Substitutions in an antibody Fv directed at a DUF1844 domain

The binder covers a largely helical surface of a DUF1844 domain-containing protein from an unclassified Candidatus Omnitrophota bacterium. Methionine, phenylalanine and small side chains line this surface, with charged residues and loops at its edges. Nothing here is measured in a laboratory: every structure and outcome comes from computational prediction.

Target sequence: MVEETGLPEPTFAAFLSSLSMQAMMALGELPIPGTNQRREDLEQARYLIDTLGLLQQKTQGNLTPEESQFLENALYELRMRYTQRLQASIPPPPGEPRR

Starting Fv: VH: QVQLVQSGAEVKKPGSSVKVSCKASGGFSDPYYISWVRQAPGQGLEWMGWILTVFRFANYAQKFQGRVIITADESSNTAYMELNSLKSEDTAVYYCAKLEFILDPAAPAIYFLGMDIWGQGTMVTVSS VL: DIVLTQTPLSLPVSLGDQASISCRSSQSLVYSNGGNLLHWYLQKPGQSPKLLIYKVSNRASGVPDRFSGSGSGTDFTLKISRVEAEDLGVYFCSQTLSFDNITFGAGTKLELK

This is the structural model for those sequences.
């Protein structure tokens, strides 16, 4: 009885939070679990962000106000950080400082 | 070392609202959760809710659903807790605390490890 | 809600005694990796709570090794091998298995006889 592995009760908020934070990890904004290492993987970050966008589209009209606001905020923030990271990965033209 | 610094004590009338601030001095570089916990005089600890500040995503204990609003301003590294329709039973010290977490990529879940950094507390007194 | 029941609610001790505080959960706190999401806090008079132990047995930074935690599933214990004056205060257990509902035990006051 008490020896069974317990997963948290699944909620949509927990699922969205996990995906959003995995996107943060892929952007290099969180360390890899169990380590102090960070690894930027912009292809994975984009995939996770696009997945959240797909989820927003597919759940339209079926979210609590809190869930809807979360998705909107998360997509805005993740897309902004993705763009910043993508720009930093492109060498600047000669004579222009990299941010 | 980052500290959580809360706004000062407040005295409120029943039926009014209070908004307590919690500033992360120096800021956190990583995404983080701020949890709000209250303690009535001589009583135990009662969790009210948390906010994932980067996304301004708040979640509330069922007891406080509809009365509490937790918000964040990322530019100022400040979280806020607003409690509406105050009653004398709401007299308490209100704490903010950084809620530690692990992201488990093998099971798409986040789980929490407790609260390691706490604010100094804000006394809110509700009296008629 | 996951209810945490602490016993005793008051624990009188002499300095140097061993102290033991129990926390019982209304349901299992085992997470998928076998860990249990049960934590312990100490609140000294006039202070904010301080995290002592997380995930049953892991001491938080700066916590002396006289504090130890044990247990699994629904039954957990905090032990202090030799009580010092700085250990006096109220001890709370807390669970974080529920993403949406963090709960605390009622507290155990460790006080001098």
């Amino acid at each position: 009885m008490v020896e069974e592995t317990g997963l948290p009760e699944p909620t949509f908020a927990a699922f969205l939070s996990s995906l959003s934070m995995q996107a943060m990890m892929a952007l290099g904004e969180l360390p890899i679990p169990g380590t102090n290492q960070r690894r930027e993987d912009l292809e994975q970050a984009r995939y996770l962000i696009d997945t959240l966008g797909l989820l927003q589209q597919k759940t339209q009209g079926n979210l609590t106000p809190e869930e809807s606001q979360f998705l909107e905020n998360a997509l805005y923030e993740l897309r902004m950080r993705y763009t910043q990271r993508l720009q930093a990965s492109i060498p600047p033209p000669p004579g222009e400082p990299r941010r | 070392q980052v500290q959580l610094v809360q706004s000062g004590a407040e005295v409120k009338k029943p039926g009014s609202s209070v908004k307590v601030s919690c500033k992360a001095s120096g800021g956190f570089s990583d995404p983080y959760y701020i949890s709000w916990v209250r303690q009535a005089p001589g009583q135990g600890l009662e969790w009210m809710g948390w906010i994932l500040t980067v996304f301004r995503f708040a979640n509330y204990a069922q007891k406080f659903q509809g009365r509490v609003i937790i918000t964040a301003d990322e530019s100022s590294n400040t979280a806020y807790m607003e409690l509406n329709s105050l009653k004398s039973e709401d007299t308490a010290v209100y704490y903010c605390a950084k809620l530690e977490f692990i992201l488990d990529p093998a099971a798409p879940a986040i789980y929490f490890l407790g609260m390691d950094i706490w604010g100094q507390g804000t006394m809110v007194t509700v009296s008629s | 809600d996951i209810v945490l029941t602490q016993t005793p609610l008051s624990l009188p001790v002499s300095l140097g005694d061993q102290a033991s505080i129990s926390c019982r959960s209304s349901q299992s706190l085992v997470y998928s990796n076998g860990g249990n999401l049960l934590h312990w806090y100490l609140q000294k008079p006039g202070q904010s709570p301080k995290l002592l132990i997380y995930k049953v047995s892991n001491r938080a930074s700066g916590v002396p090794d006289r504090f130890s935690g044990s247990g699994s599933g629904t039954d957990f214990t905090l032990k202090i091998s030799r009580v010092e004056a700085e250990d006096l205060g109220v001890y709370f257990c807390s669970q974080t298995l529920s993403f949406d509902n963090i709960t605390f035990g009622a507290g155990t006051k460790l006080e001098l006889k």

Binder residues carry the prefix VH or VL and are numbered sequentially along each chain, not by an antibody convention; unprefixed residues belong to the target. Each trial modifies, and is compared with, the baseline, meaning the best design so far.

1. VH Y33→K/F57→L is strongly disfavored by the calculation. VH Y33 only grazes S17 and M21, but lysine keeps no steady contact at all. In CDR-H2, VH L57 retains F70 and trades A13 for N73. VH P31 also loses M21 and VH F55 loses F70, suggesting that removing these two rings disturbs nearby packing.

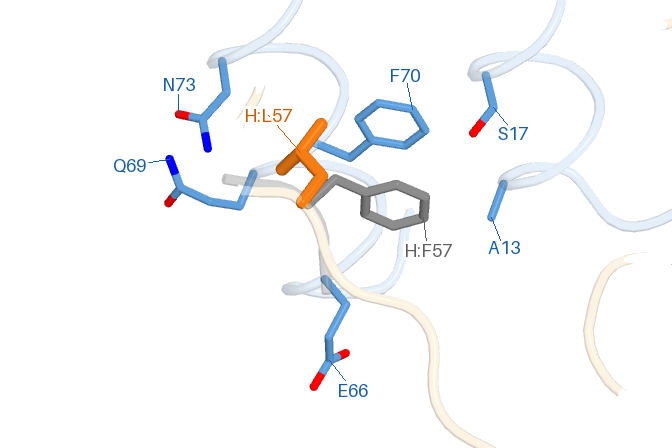
VH F57→L near target A13, F70 and N73, with the old side chain gray, the new one orange and target residues blue. Only one of the repeated predictions is pictured each time, with dashes for its possible hydrogen bonds; the description keeps to bonds found in a majority of the models.

2. With VH V54→H/P108→T, predicted affinity decreases. Valine at VH 54 rests against M24, whereas histidine merely brushes E77 and R81. In CDR-H3, VH T108 reaches F15 and L19, where proline only skimmed S18. That added packing may not repay the lost hydrophobic contact or the loss of proline's rigidity.

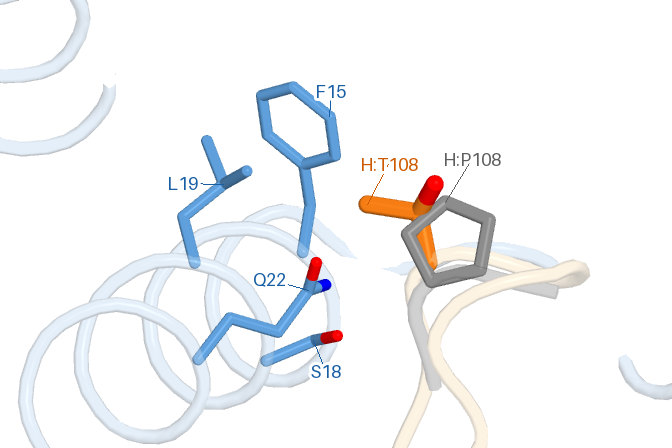
VH P108→T beside target F15, S18 and L19.

3. VH Y33→R/F55→Y/R56→L is predicted to impair binding greatly. VH F55 sits among S20, M24, F70, A74, E77 and L78; tyrosine keeps most of these, adds M21 and hydrogen-bonds to the S20 backbone, but loses L78. VH 33 and VH 56 make only faint contacts before and after. VH P31 loses M21 and M24, so a positive charge at VH 33 again coincides with loosened CDR-H1 packing.

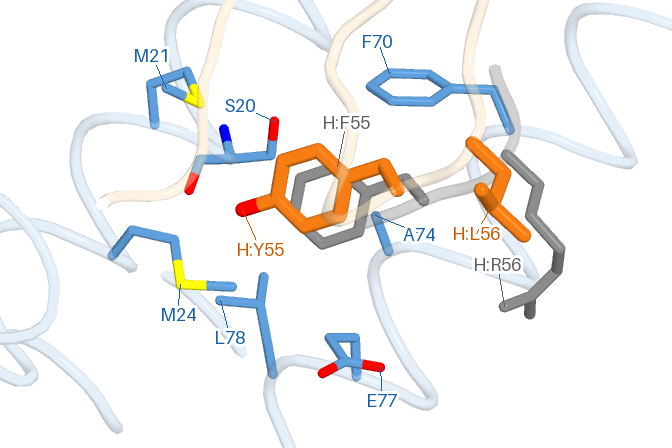
VH F55→Y/R56→L with target S20, M24, F70 and L78.

4. VH F57→E/P105→L with VL V56→A leaves predicted affinity essentially unchanged. VH E57 keeps F70 and exchanges packing on A13 for a hydrogen bond to S17. VH L105 adds Q22 and M25 to proline's contact with P33, while VL 56 stays clear of the target. VH V54 loses M24, so gains and losses may cancel.

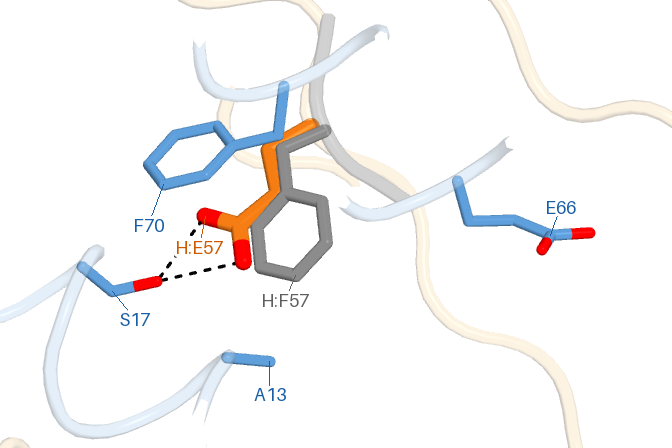
VH F57→E among target A13, S17 and F70.

5. VH L52→I/F55→I with VL S32→N underperforms in silico. VH I52 keeps M21 and adds F70, and VL 32 still only grazes L7. VH I55 preserves the backbone hydrogen bond to N73 but no longer reaches S20, M24 or L78. The smaller, branched side chain probably underfills the space that the ring occupies.

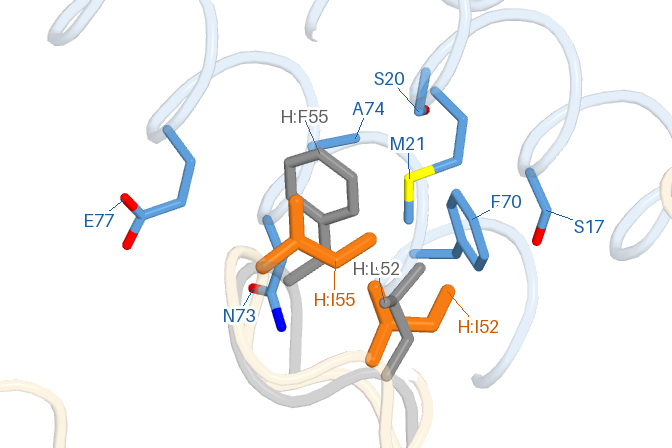
VH L52→I/F55→I near target S20, M21, F70 and N73.

6. For VH L52→Y/I110→R with VL S28→T, predicted binding is much weaker. VH 52 still contacts M21, and VL 28 remains peripheral. Isoleucine at VH 110 lies across S17, S18 and M21; arginine hydrogen-bonds to S17 and keeps M21 but gives up S18. VH P31, VH V54 and VH L103 each lose a contact, as though the bulkier residues crowd the interface.

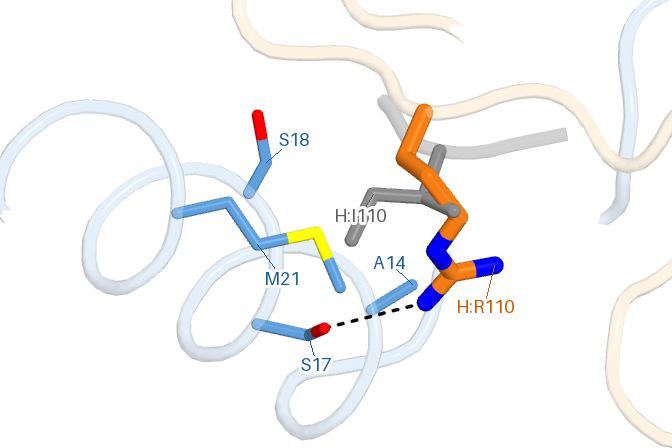
VH I110→R against target S17, S18 and M21.

7. VH A109→Y with VL L97→P is favored by the calculation and becomes the baseline. Tyrosine lightly touches L7, A14 and S18, and the backbone hydrogen bond to S18 passes from VH 109 to VH A107. VL 97, formerly brushing G6 and P8, now brushes only P8, while VL F99 gains S17. Such light contacts do not explain the gain; altered loop shape might.

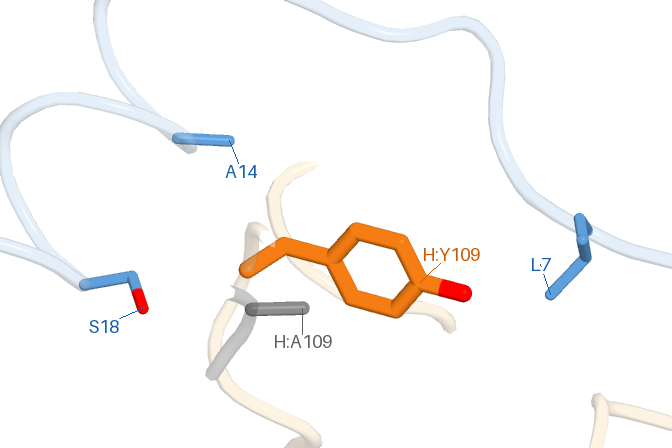
VH A109→Y beside target L7, A14 and S18.

8. VH L52→Q/L103→I/Y109→V performs about as well as the baseline in silico and is not retained. Glutamine loosens the contact of VH 52 with M21, and VH I103 holds M21 and Q22 but drops M25. VH V109 meets P8 and takes back the backbone bond to S18. VH F55 gains M21, perhaps compensating for the looser packing.

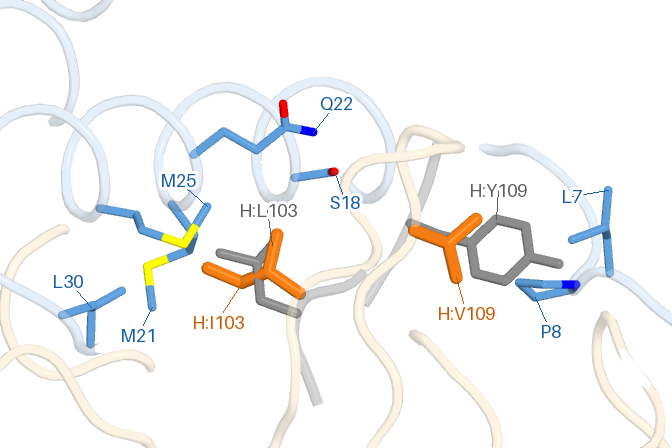
VH L103→I/Y109→V with target P8, S18, M21, Q22 and M25.

9. With VH D30→Y/F55→K and VL F99→Y, predicted affinity decreases sharply. The complex cannot be modelled reliably, so the new contacts are unknown. The substitutions remove the aspartate that pairs with R38, put a charge in place of the ring between M24 and F70, and add a hydroxyl to the ring lying on A13, A14 and S17. Lysine in a largely nonpolar site is a plausible but unproven cause.

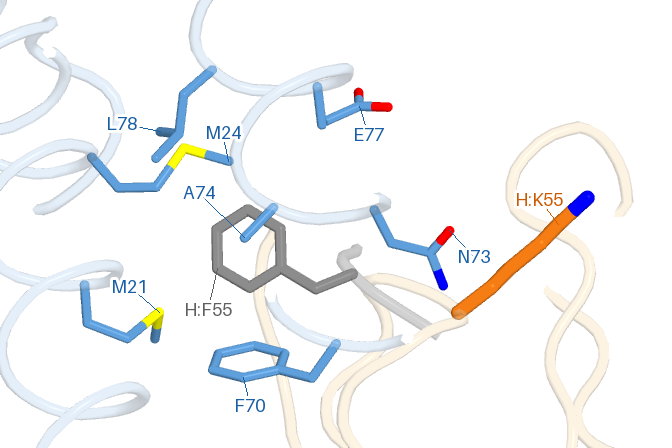
VH F55→K, laid onto the earlier design's pose, among target M24, F70, A74 and L78.

10. VH V54→Y/F57→M/P105→A is heavily disfavored by the calculation. VH Y54 keeps valine's contacts with M24 and E77 and adds a hydrogen bond to R81. VH M57 retains F70 and swaps A13 for S17. VH A105 loses proline's hold on M25 and P33, and the bond from VH A107 to S18 disappears. Weakened CDR-H3 anchoring may outweigh the new polar contact.

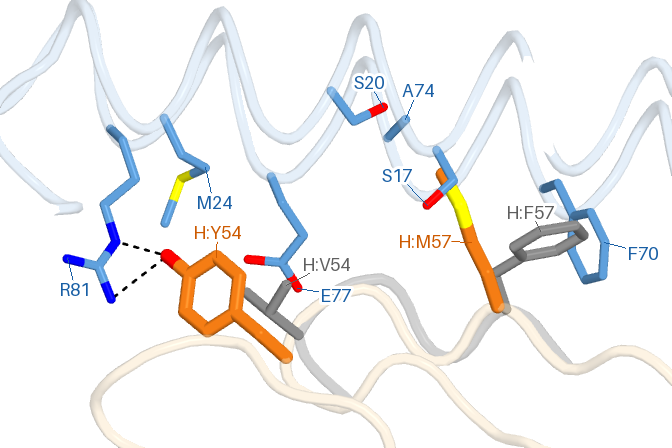
VH V54→Y/F57→M near target S17, M24, F70, E77 and R81.

11. VH V54→N with VL V30→S is predicted to impair binding. VH N54 stays on M24 but loses E77. VL 30 keeps its hydrogen bond to G6, which joins backbone to backbone and needs no particular side chain. All three replacements of VH V54 have appeared in disfavored variants, suggesting that a compact nonpolar residue suits this spot, though none is tested alone.

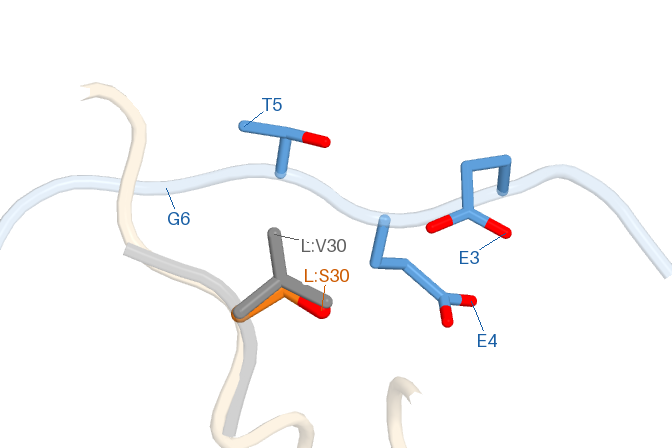
VL V30→S alongside target E4, T5 and G6.

12. VH Y32→E/F57→H/A107→L outperforms the baseline in silico and replaces it. VH 32 has no steady target contact in either form. VH H57 keeps a ring against F70 but releases A13. VH L107 grazes L7, P8 and S18, and the backbone bond to S18 returns to VH Y109. VH D30 switches from R38 to R81, VH R56 gains N73 and VH V54 loses M24. The benefit may lie in this broader resettling.

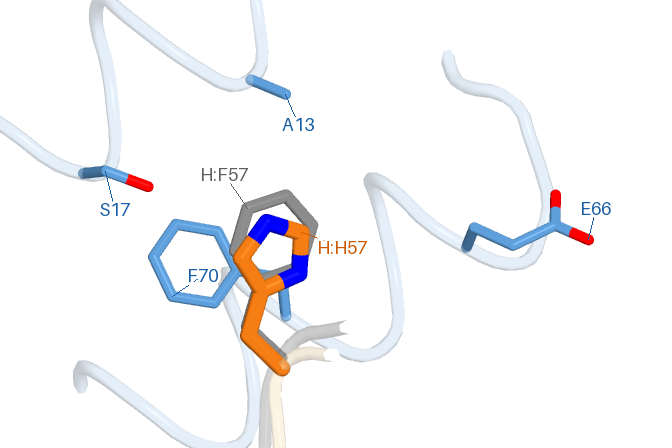
VH F57→H among target A13, S17 and F70.

13. For VH L103→I with VL P97→W/F99→T, predicted binding is stronger, and all three substitutions are carried forward. VH I103 keeps M21 but sheds Q22 and L30, and VL T99 gives up phenylalanine's contacts with A14 and S17. VL W97 lies against G6, where proline made no steady contact; glycine's exposed backbone may suit a flat ring. VH D30 returns to R38, close to the like-charged E29, and VH V54 regains M24.

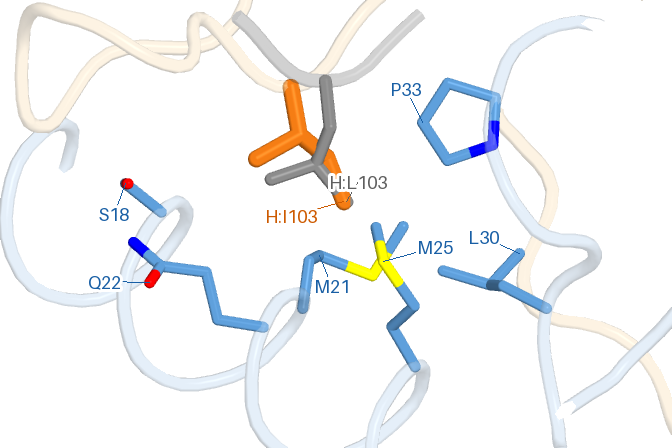
VH L103→I near target M21, Q22 and L30.

14. VH D30→E/Y33→F makes no appreciable difference to predicted affinity, so the baseline stands. Glutamate preserves the salt bridge to R38 and avoids E29, although VH R56 loses a salt bridge to E77. VH F33 grazes M21 much as tyrosine does, suggesting that the hydroxyl is dispensable.

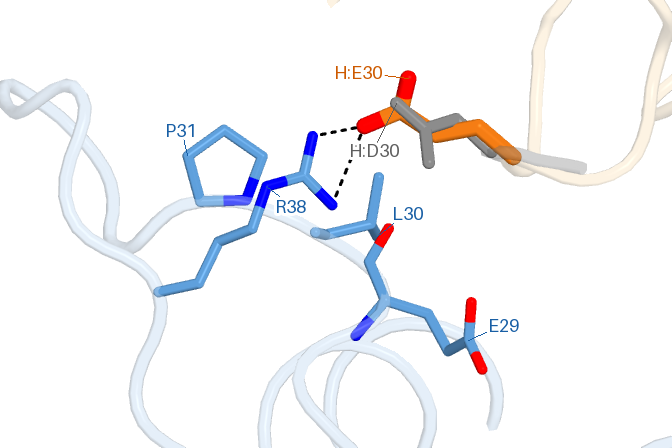
VH D30→E with target E29 and R38.

15. VH H57→F/L107→A underperforms by a wide margin in silico. VH F57 recovers A13 alongside F70, but VH A107 loses leucine's packing on P8 and only skims S18 and Q22. VH D30 shifts from R38 to R81, and VH V54 loses M24. Because this reverses two substitutions from trial 12 while keeping VH E32, the histidine, the leucine or both evidently matter here.

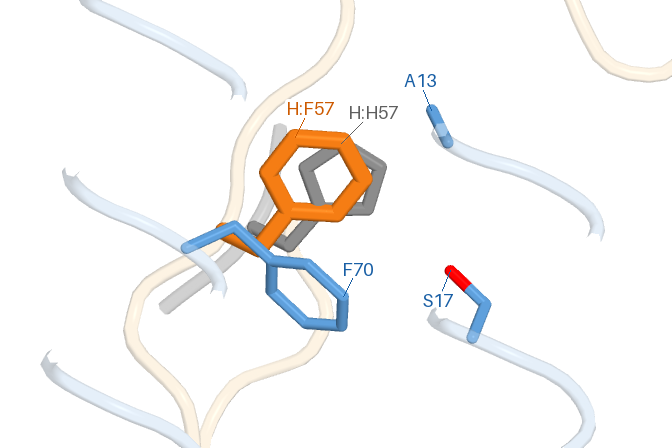
VH H57→F beside target A13, S17 and F70.

16. With VH Y33→T/F101→Y/Y109→N, predicted affinity decreases, and the baseline is kept. VH T33 loses tyrosine's faint contacts, while VH Y101 holds M21 but loses L30. VH Y109 rests on P8 and A14 and bonds to S18 through its backbone; asparagine barely reaches any of them. VH I110 also loses S18, consistent with looser CDR-H3 packing.

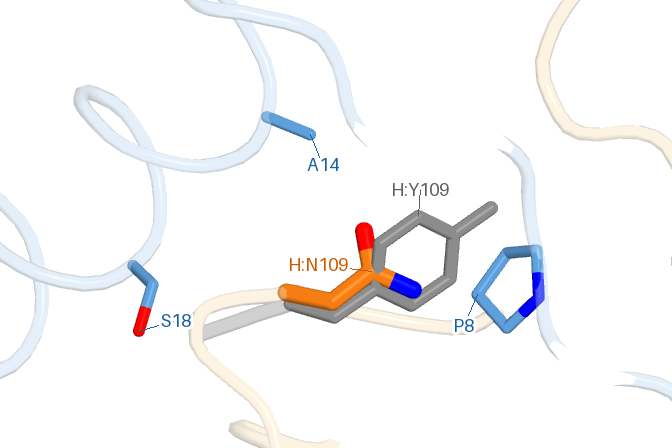
VH Y109→N near target P8, A14 and S18.

The best design is that of trial 13, which combines VH Y32→E/F57→H/L103→I/A107→L/A109→Y with VL L97→W/F99→T. The calculation favors it greatly over the start and models its interface with confidence.

Final Fv: VH: QVQLVQSGAEVKKPGSSVKVSCKASGGFSDPEYISWVRQAPGQGLEWMGWILTVFRHANYAQKFQGRVIITADESSNTAYMELNSLKSEDTAVYYCAKLEFIIDPALPYIYFLGMDIWGQGTMVTVSS VL: DIVLTQTPLSLPVSLGDQASISCRSSQSLVYSNGGNLLHWYLQKPGQSPKLLIYKVSNRASGVPDRFSGSGSGTDFTLKISRVEAEDLGVYFCSQTWSTDNITFGAGTKLELK

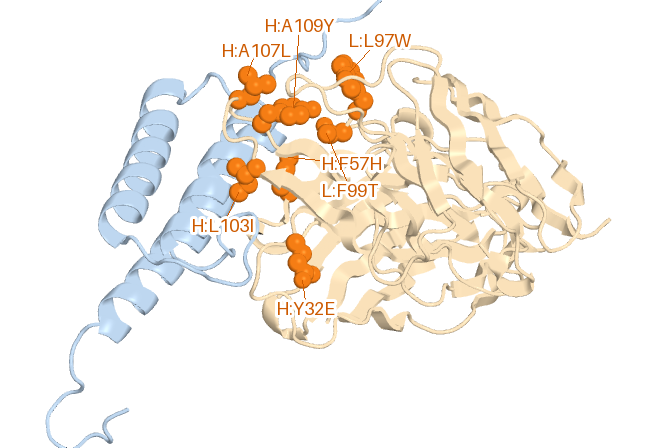
The final complex, with the target pale blue, the binder pale orange and side chains that differ from the start as orange spheres.

Since every trial combines substitutions, preferences at single positions remain inferences. The predictions favor a nonpolar core, with phenylalanine at VH 55 between M24, F70 and L78, valine at VH 54 on M24, and VH P31, VH L52, VH F101, VH I103 and VH I110 surrounding M21. An aromatic residue at VH 33 appears to support this arrangement.

Around that core, they favor histidine at VH 57 on F70 together with leucine at VH 107 on P8, tyrosine or perhaps valine at VH 109 with a backbone bond to S18, and tryptophan at VL 97 against G6. At the rim, either acidic residue at VH 30 pairs with R38, while VH R56 pairs with E77 and the framework residue VH E74 with R81.

The predictions argue against positive charge at VH 33, VH 55 or VH 110, a smaller residue or an added hydroxyl at VH 55, and polar or bulky residues at VH 54. New side-chain hydrogen bonds repeatedly fail to raise predicted affinity when nonpolar packing is lost alongside them.